How can a binder grip a surface where acidic and basic side chains lie close together, beside small nonpolar patches and exposed loop backbone? A charge that suits one neighbor may repel the next, and covering a polar group costs it its contact with water. This is the problem posed by a site on deoxyuridine 5'-triphosphate nucleotidohydrolase from Haloplanus.

Target sequence: MFRAGSFVADHVTPVAPEQIQPNGVDLTVDAIFETRERGRIGRDGKRIGDRAALAPDADADAYVLPAGGYVAEYGETIRIPEGHVGFVYPRSSLMRNGCMLHTAVWDAGYEGRGEGLLVVHHDVEIEPGARIAQLVFAEAAHDGTYDGSYQGERIDG

The starting binder is a nanobody: QVKLQESGGGLVQPGESLTLSCAVSVRDFSVYRMGWYRQAPGKQREMVASINPFGYKIYLDSVKGRFTVSRDNTKNTVKLQMNSLKPEDTAIYYCNAEDLSSGEIPSYWGQGTQVTVSS

Co-folded model of the target and the binder:
């Protein structure tokens, strides 16, 4: 069962009322990256290539993105509660402007700022802090919880 | 070597203000996202404010309008202006730096500074 937007919002920080949708929470963009070095996906490990955070164009007051592949990092910290899995989909305005946004499955127990692959088919302007995606949660059985390298610091004190 | 040193914590009355400062020793400050986090006893560490290399700022909802983060790229410093302090703002405040030029985005922490708002 997919959860209501108010439930998702309890697990997203910060969150403004306008981000809360009937079935999810809109996510904003903090940073956009270009990959600068070759990465490697191995059978027993991985290496993520170095990248450059793009500066917004001063005259446009926005990222000005030629066609290409980018990584977008969201402005929100997201925690996937136990018993759930998270997915992120593009907002329709992004798709209508010729962009795709793809993300990995977000496992229960993940906490951090997420990233998505932003594919730009035709050049676009995106303001810093614009809502580009929607996060949804589904109830799901799972074997254990996320403990990977991208986990944000969890401090129980 | 990345070194972060917080200062400016202390004991204040509700409604008063404090300014936290973080001095950052790095080779290229311009590629770092800076942040302020806090942790109260028995609670998880939470992001209070962040400021990316280009000045885009994000705030925890409960501090919006009261706290202001800023950075000075010529002095390698980050500040948190905390106004209208409340007892619930009592915590250890940590400066955080994230290297956005690395695909792994390594994160570095200061040792923290105590902020106490008496009730």
């Amino acid at each position: 069962m997919f959860r209501a937007g108010s439930f998702v919002a309890d697990h997203v920080t910060p969150v403004a009322p306008e981000q809360i949708q009937p079935n999810g929470v809109d996510l904003t963009v903090d940073a956009i990256f270009e990959t600068r070095e070759r990465g490697r996906i191995g059978r027993d490990g991985k290496r993520i290539g170095d990248r450059a955070a793009l500066a917004p164009d001063a005259d446009a007051d926005a990222y000005v993105l030629p066609a290409g592949g980018y990584v977008a990092e969201y402005g929100e910290t997201i925690r996937i509660p136990e018993g759930h899995v998270g997915f992120v989909y593009p907002r329709s305005s992004l798709m209508r402007n010729g962009c795709m946004l793809h993300t990995a499955v977000w496992d229960a127990g993940y906490e951090g700022r997420g990233e998505g692959l932003l594919v730009v088919h035709h050049d676009v302007e995106i303001e810093p802090g614009a809502r580009i995606a929607q996060l949804v949660f589904a109830e799901a059985a799972h074997d254990g919880t996320y403990d990977g390298s991208y986990q944000g610091e969890r401090i129980d004190g | 070597q990345v070194k972060l040193q917080e200062s400016g914590g202390g004991l204040v009355q509700p409604g008063e203000s404090l300014t936290l400062s973080c001095a950052v020793s790095v080779r290229d400050f311009s590629v770092y996202r800076m942040g302020w986090y806090r942790q109260a006893p028995g609670k998880q560490r939470e992001m209070v404010a962040s400021i990316n290399p280009f000045g885009y700022k994000i705030y925890l909802d409960s501090v919006k309008g009261r706290f202001t983060v800023s950075r000075d790229n010529t002095k390698n410093t980050v500040k948190l202006q905390m106004n209208s302090l409340k007892p619930e703002d009592t915590a250890i405040y940590y400066c955080n730096a994230e290297d956005l030029s690395s695909g792994e985005i390594p994160s570095y922490w200061g040792q923290g500074t105590q902020v106490t708002v008496s009730s």

All structures and outcomes here are computed predictions, with no binding measurements behind them. Residues are numbered sequentially along each chain, not by an antibody scheme. Each variant makes a substitution in the binder and is compared with its parent, the best design so far.

## P53L

Pro53 in the binder's CDR2 makes no steady contact with the target. What does P53L do?

The variant ranks far lower, and the model cannot place it reliably on the target. Contacts do not explain this, though proline may hold the loop in a shape its neighbors need.

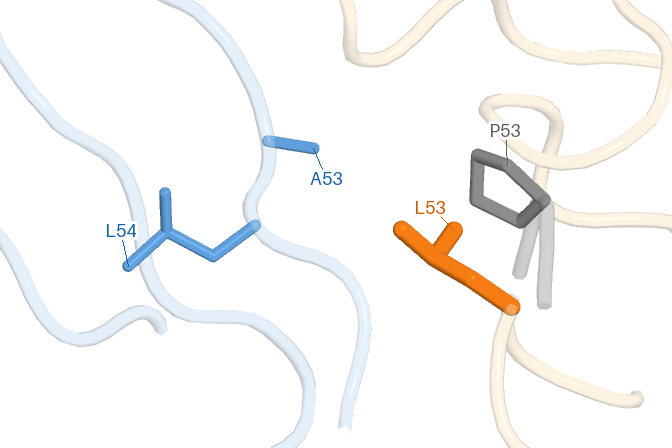
P53L near target Ala53 and Leu54, with the old side chain gray, the new one orange and target residues blue. Only one of the repeated predictions is pictured each time, with dashes for its possible hydrogen bonds; the discussion ignores those that don't recur across predictions.

## N52D

Binder Asn52, in CDR2, hydrogen-bonds to the side chain and backbone of target Asp30. How does the similarly sized N52D fare?

It is predicted to destabilize the complex greatly. No dependable binding arrangement emerges, probably because aspartate gives up the amide's hydrogen-bond donor and brings negative charge against Asp30.

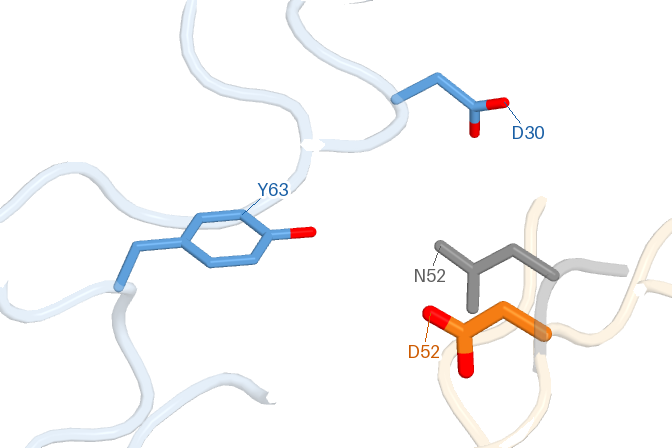
N52D with target Asp30 and Tyr63.

## L100W

In CDR3, binder Leu100 rests against target Phe33 and Ala53. What follows from L100W?

By the model, this variant is far less likely to bind. Its placement is uncertain, but the broad, rigid indole may not fit the space that leucine occupies.

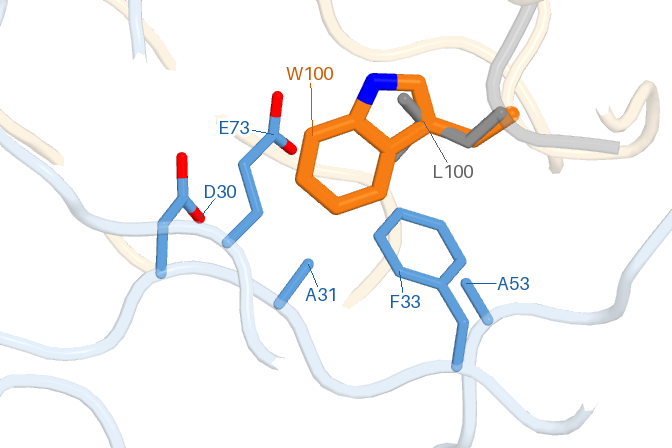
L100W laid onto the parent's pose, with target Phe33, Ala53 and Glu73.

## F54H

Binder Phe54, in CDR2, lies along target Ala53, Leu54, Ala55 and Pro56. What happens when F54H changes the ring?

A large reduction in affinity is expected, and the model settles on no clear complex. The smaller, more polar histidine is presumably a poor partner for this nonpolar stretch.

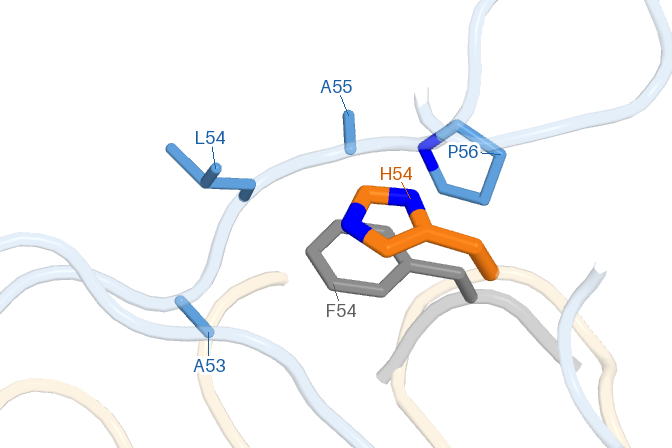
F54H beside target Ala53, Leu54, Ala55 and Pro56.

## N52W

N52W puts a large aromatic group in place of the binder amide that hydrogen-bonds to target Asp30. How does it compare?

It ranks far below the parent, with no trustworthy docked structure. Tryptophan probably cannot reproduce the compact bonding geometry of asparagine.

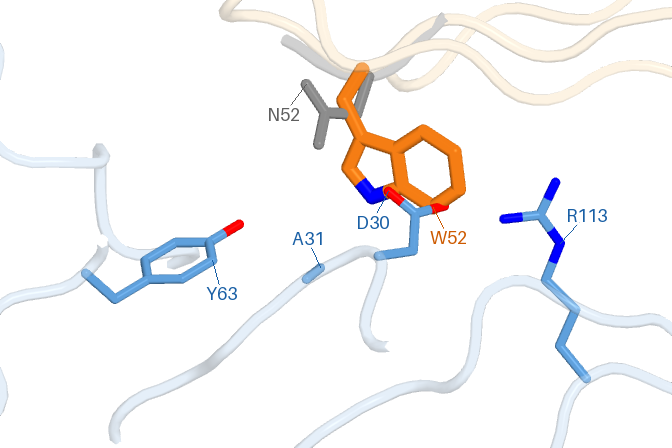
N52W overlaid on the parent's pose, near target Asp30, Ala31, Tyr63 and Arg113.

## L100Y

L100Y replaces the binder leucine that touches target Phe33 and Ala53 with tyrosine. What is the effect?

The substitution is predicted to stabilize the complex and is carried forward. Tyr100 keeps those contacts, reaches target Ala31 and hydrogen-bonds to target Glu73. A ring narrower than indole, tipped with a hydroxyl, seems to suit a nonpolar patch with an acidic edge.

Elsewhere, binder Glu98 gains a salt bridge with target Arg113 while nearing the like-charged Glu73, and binder Ser101 loses its backbone hydrogen bond to target Arg51.

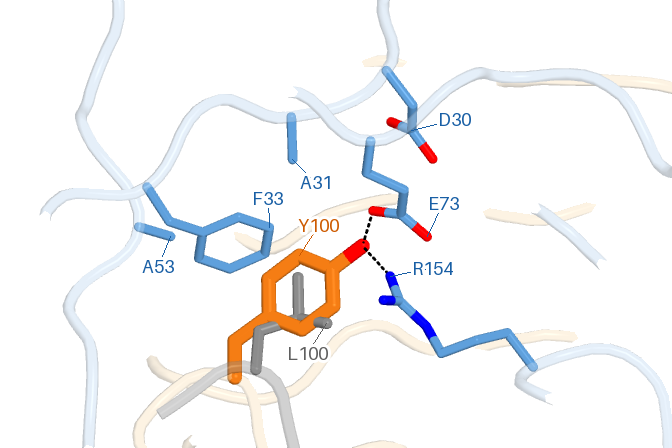
L100Y among target Ala31, Phe33, Ala53 and Glu73.

## S101R

In the Tyr100 parent, CDR3 residue Ser101 only grazes target Asp50 and Arg51. What does S101R bring?

The model finds binding much less likely and gives no reliable orientation. Arginine could crowd the loop or be repelled by target Arg51, despite the acid next door.

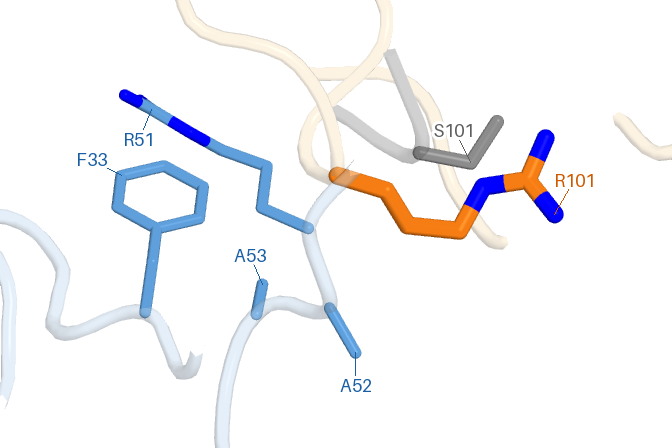
S101R laid onto the parent's pose, with target Phe33, Arg51, Ala52 and Ala53.

## S102N

Binder Ser102, also in CDR3, brushes the same target pair, Asp50 and Arg51. Where does S102N rank?

It ranks far lower. Asn102 touches that pair just as lightly, but binder Tyr37 loses contact with target Ile155, and binder Asp61 loses its hold on target Pro14 and the Val15 backbone. These distant losses suggest a shift of the whole binder, which the local contacts do not explain.

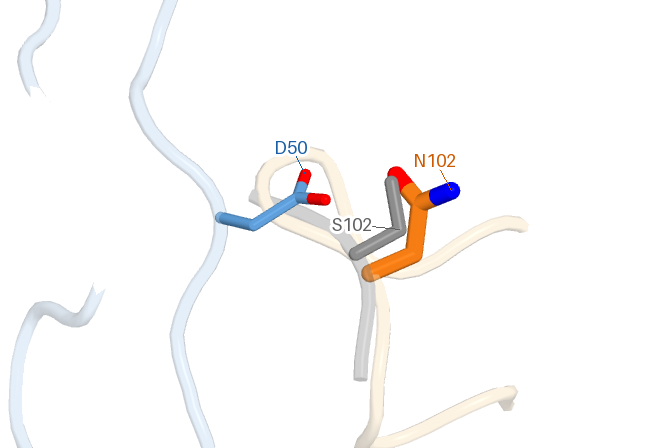
S102N beside target Asp50.

## R33F

Binder Arg33, in CDR1, forms salt bridges with target Asp30 and Glu73 in the starting design, but its notable neighbor in the current parent is the like-charged target Arg113. What does R33F do?

It is expected to reduce affinity sharply, and no convincing complex forms in the model. Any relief of repulsion may be outweighed by putting a nonpolar ring among charged groups.

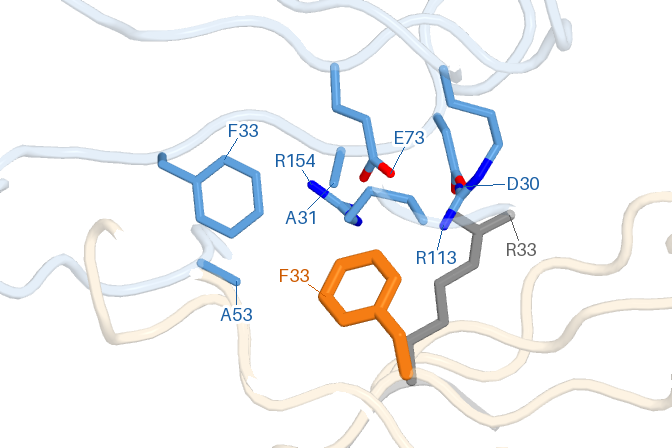
R33F overlaid on the parent's pose, with target Asp30, Glu73 and Arg113.

## S102W

Binder Ser102 has only slight contact with target Asp50 and Arg51. How does the bulkier S102W fare?

Strong destabilization is predicted, with the binder's position left unresolved. Since asparagine also ranks far lower here, the loop may need a small residue at this spot.

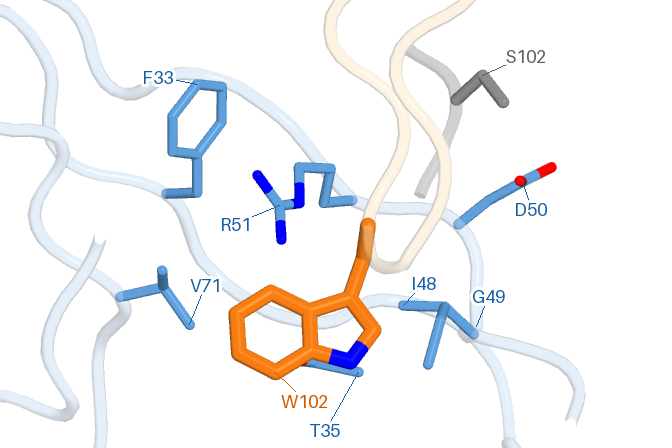
S102W laid onto the parent's pose, near target Ile48, Gly49, Asp50 and Arg51.

## N52F

What happens when N52F exchanges the binder's hydrogen-bonding partner for target Asp30 for a phenyl ring?

The variant is far less likely to bind, by the model, and cannot be docked with confidence. An acid and two aromatics now give the same result, which points to a need for asparagine's small, neutral amide.

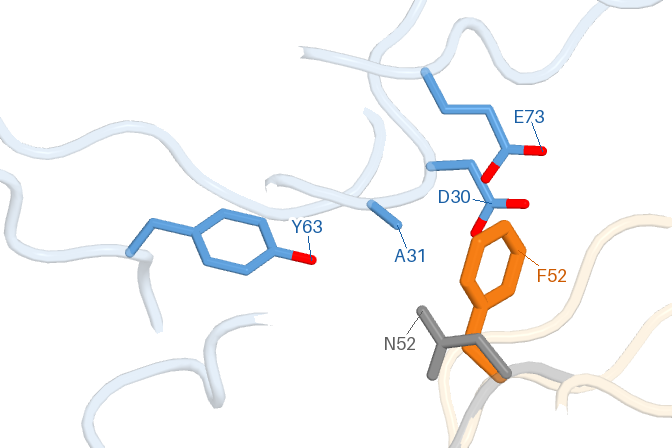
N52F overlaid on the parent's pose, with target Asp30, Ala31, Tyr63 and Glu73.

## I58G

Binder Ile58, in CDR2, nestles against target Pro14, Asp30 and Gly75. What comes of I58G?

The design falls far below its parent in rank and has no well-defined placement. Glycine removes the packing side chain and may also loosen the binder's backbone.

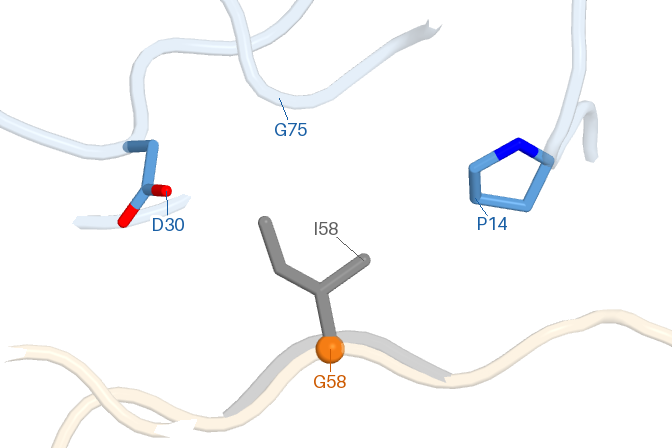
I58G laid onto the parent's pose, with target Pro14, Asp30 and Gly75.

## I105R

Binder Ile105, in CDR3, leans on target Arg51 and Arg154. What does I105R do in this setting?

It is expected to enhance affinity greatly, and it joins L100Y in the parent. Arg105 still lies against Arg51 and forms salt bridges with target Glu73 and Glu115. Reaching these acids apparently outweighs the nearby positive charges of target Arg51 and Arg113.

Binder Arg33 also gains packing against target Arg113, as does binder Tyr100 against Glu73, and binder Ser101 recovers its backbone hydrogen bond to Arg51.

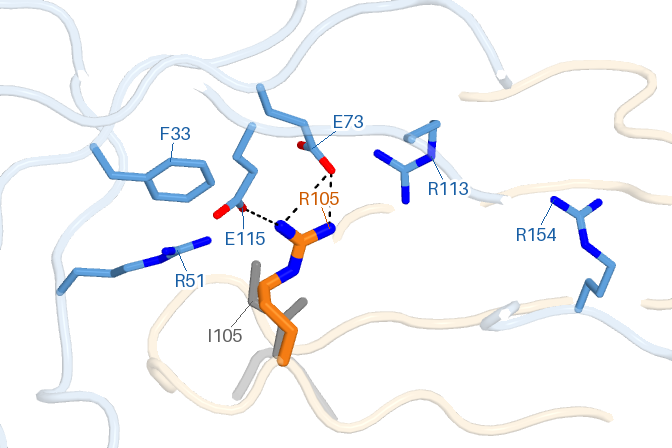
I105R among target Arg51, Glu73, Arg113, Glu115 and Arg154.

## Y56N

Binder Tyr56, in CDR2, covers target Asp30, Pro128 and Gly129. How does Y56N compare with the new parent?

It ranks lower. Asn56 hydrogen-bonds to Asp30 and still touches Pro128, but the new bond seems not to repay the loss of the ring's broader packing.

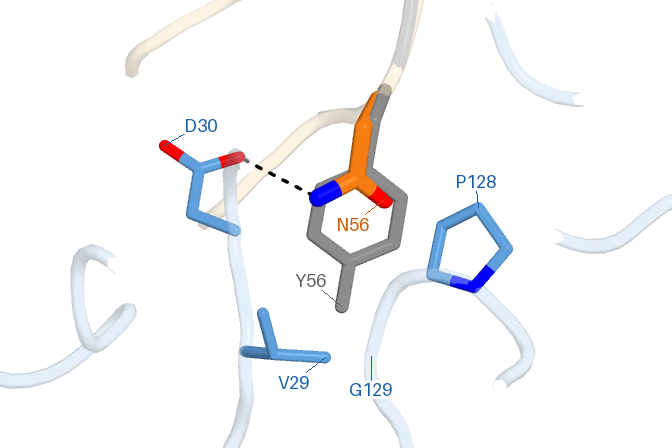
Y56N with target Val29, Asp30, Pro128 and Gly129.

## E98N

Binder Glu98, in CDR3, forms a salt bridge with target Arg113 while sitting near target Glu73. What if E98N removes its charge?

Predicted stability is about the same, and the parent keeps Glu98. Asn98 merely skims target Arg154, so the lost attraction and lost repulsion may cancel. Binder Ser107 gains contact with target Gly157, binder Tyr100 stops packing against Glu73, and binder Arg105 is no longer close to Arg113.

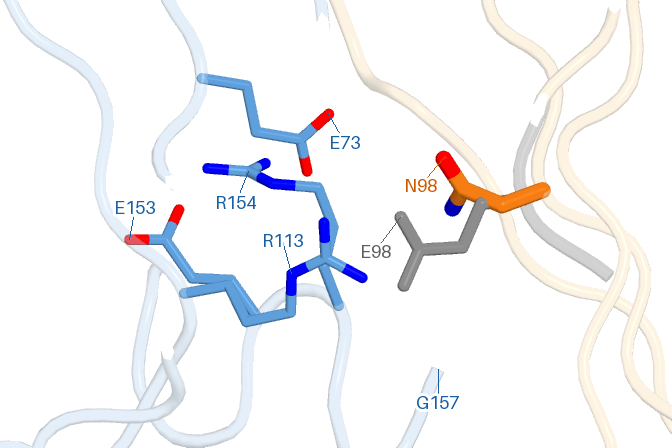
E98N with target Glu73, Arg113, Arg154 and Gly157.

## Y59T

Binder Tyr59, in CDR2, makes glancing contact with target Pro14. What is the effect of Y59T?

The variant is about as likely to bind, by the model, and is not carried forward. Thr59 touches Pro14 just as faintly, suggesting that neither side chain adds much to the interface.

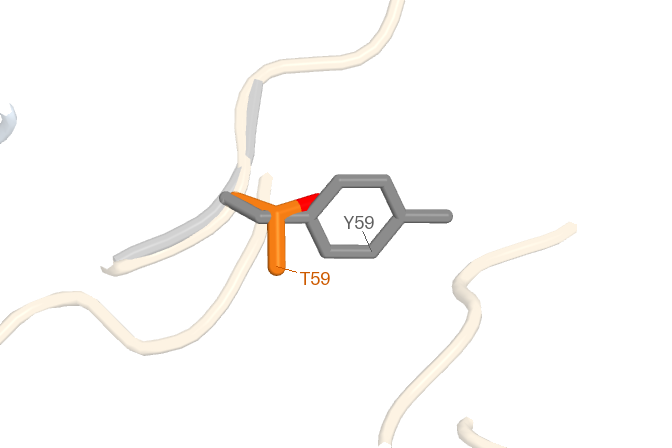
Y59T, with no target residue close enough to be drawn.

## E104H

Binder Glu104, in CDR3, rests on target Ile48 and hydrogen-bonds to its backbone. What does E104H change?

It is predicted to destabilize the complex severely. Yet His104 keeps those interactions and adds contact with target Arg47, while binder Arg105 gains contact with target Phe33. The contacts do not explain the result, though glutamate's negative charge may matter near target Lys46 and Arg47.

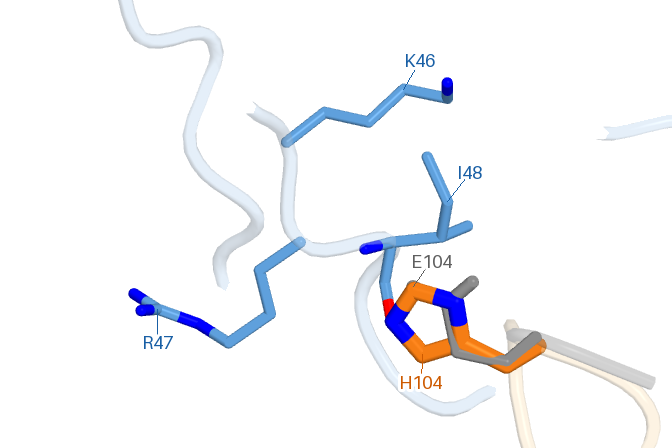
E104H beside target Lys46, Arg47 and Ile48.

## What the target wants

The best design carries L100Y and I105R. It ranks far higher than the start, and its interface is predicted with confidence.

Final sequence: QVKLQESGGGLVQPGESLTLSCAVSVRDFSVYRMGWYRQAPGKQREMVASINPFGYKIYLDSVKGRFTVSRDNTKNTVKLQMNSLKPEDTAIYYCNAEDYSSGERPSYWGQGTQVTVSS

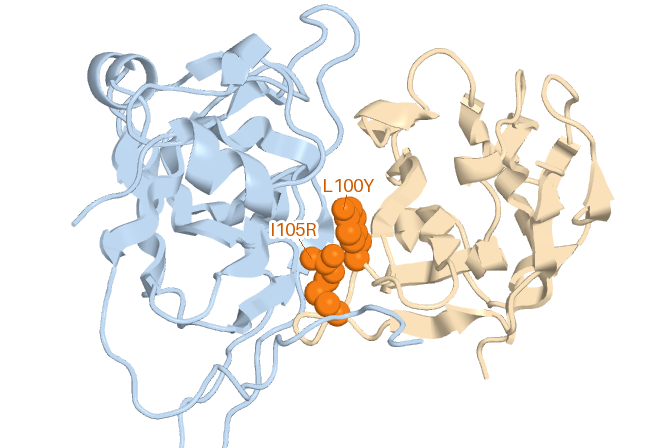
The final complex, with the target pale blue, the binder pale orange and the L100Y and I105R side chains as orange spheres.

The predictions favor CDR3 side chains that combine packing with a polar tip able to reach the target's acids. Tyrosine at binder position 100 covers target Ala31, Phe33 and Ala53 while bonding to Glu73. Arginine at 105 reaches target Glu73 and Glu115, even with basic residues close by.

In CDR2, they favor Asn52 for hydrogen bonding to target Asp30, Phe54 for the nonpolar stretch from target Ala53 to Pro56, Tyr56 over target Pro128 and Gly129, and Ile58 against target Pro14 and Gly75. Binder Arg33, Pro53, Ser101, Ser102 and Glu104 are also preferred to the replacements tried, although their contacts say less about why. Binder positions 98 and 59 each tolerate the one substitution tested.

The predictions disfavor an acid or an aromatic at binder position 52, tryptophan at 100, larger residues at 101 and 102, histidine at 104, and smaller or more polar replacements for the CDR2 packing residues. On this target, light contact does not mean that a position is free to change, and added contacts do not guarantee higher predicted affinity.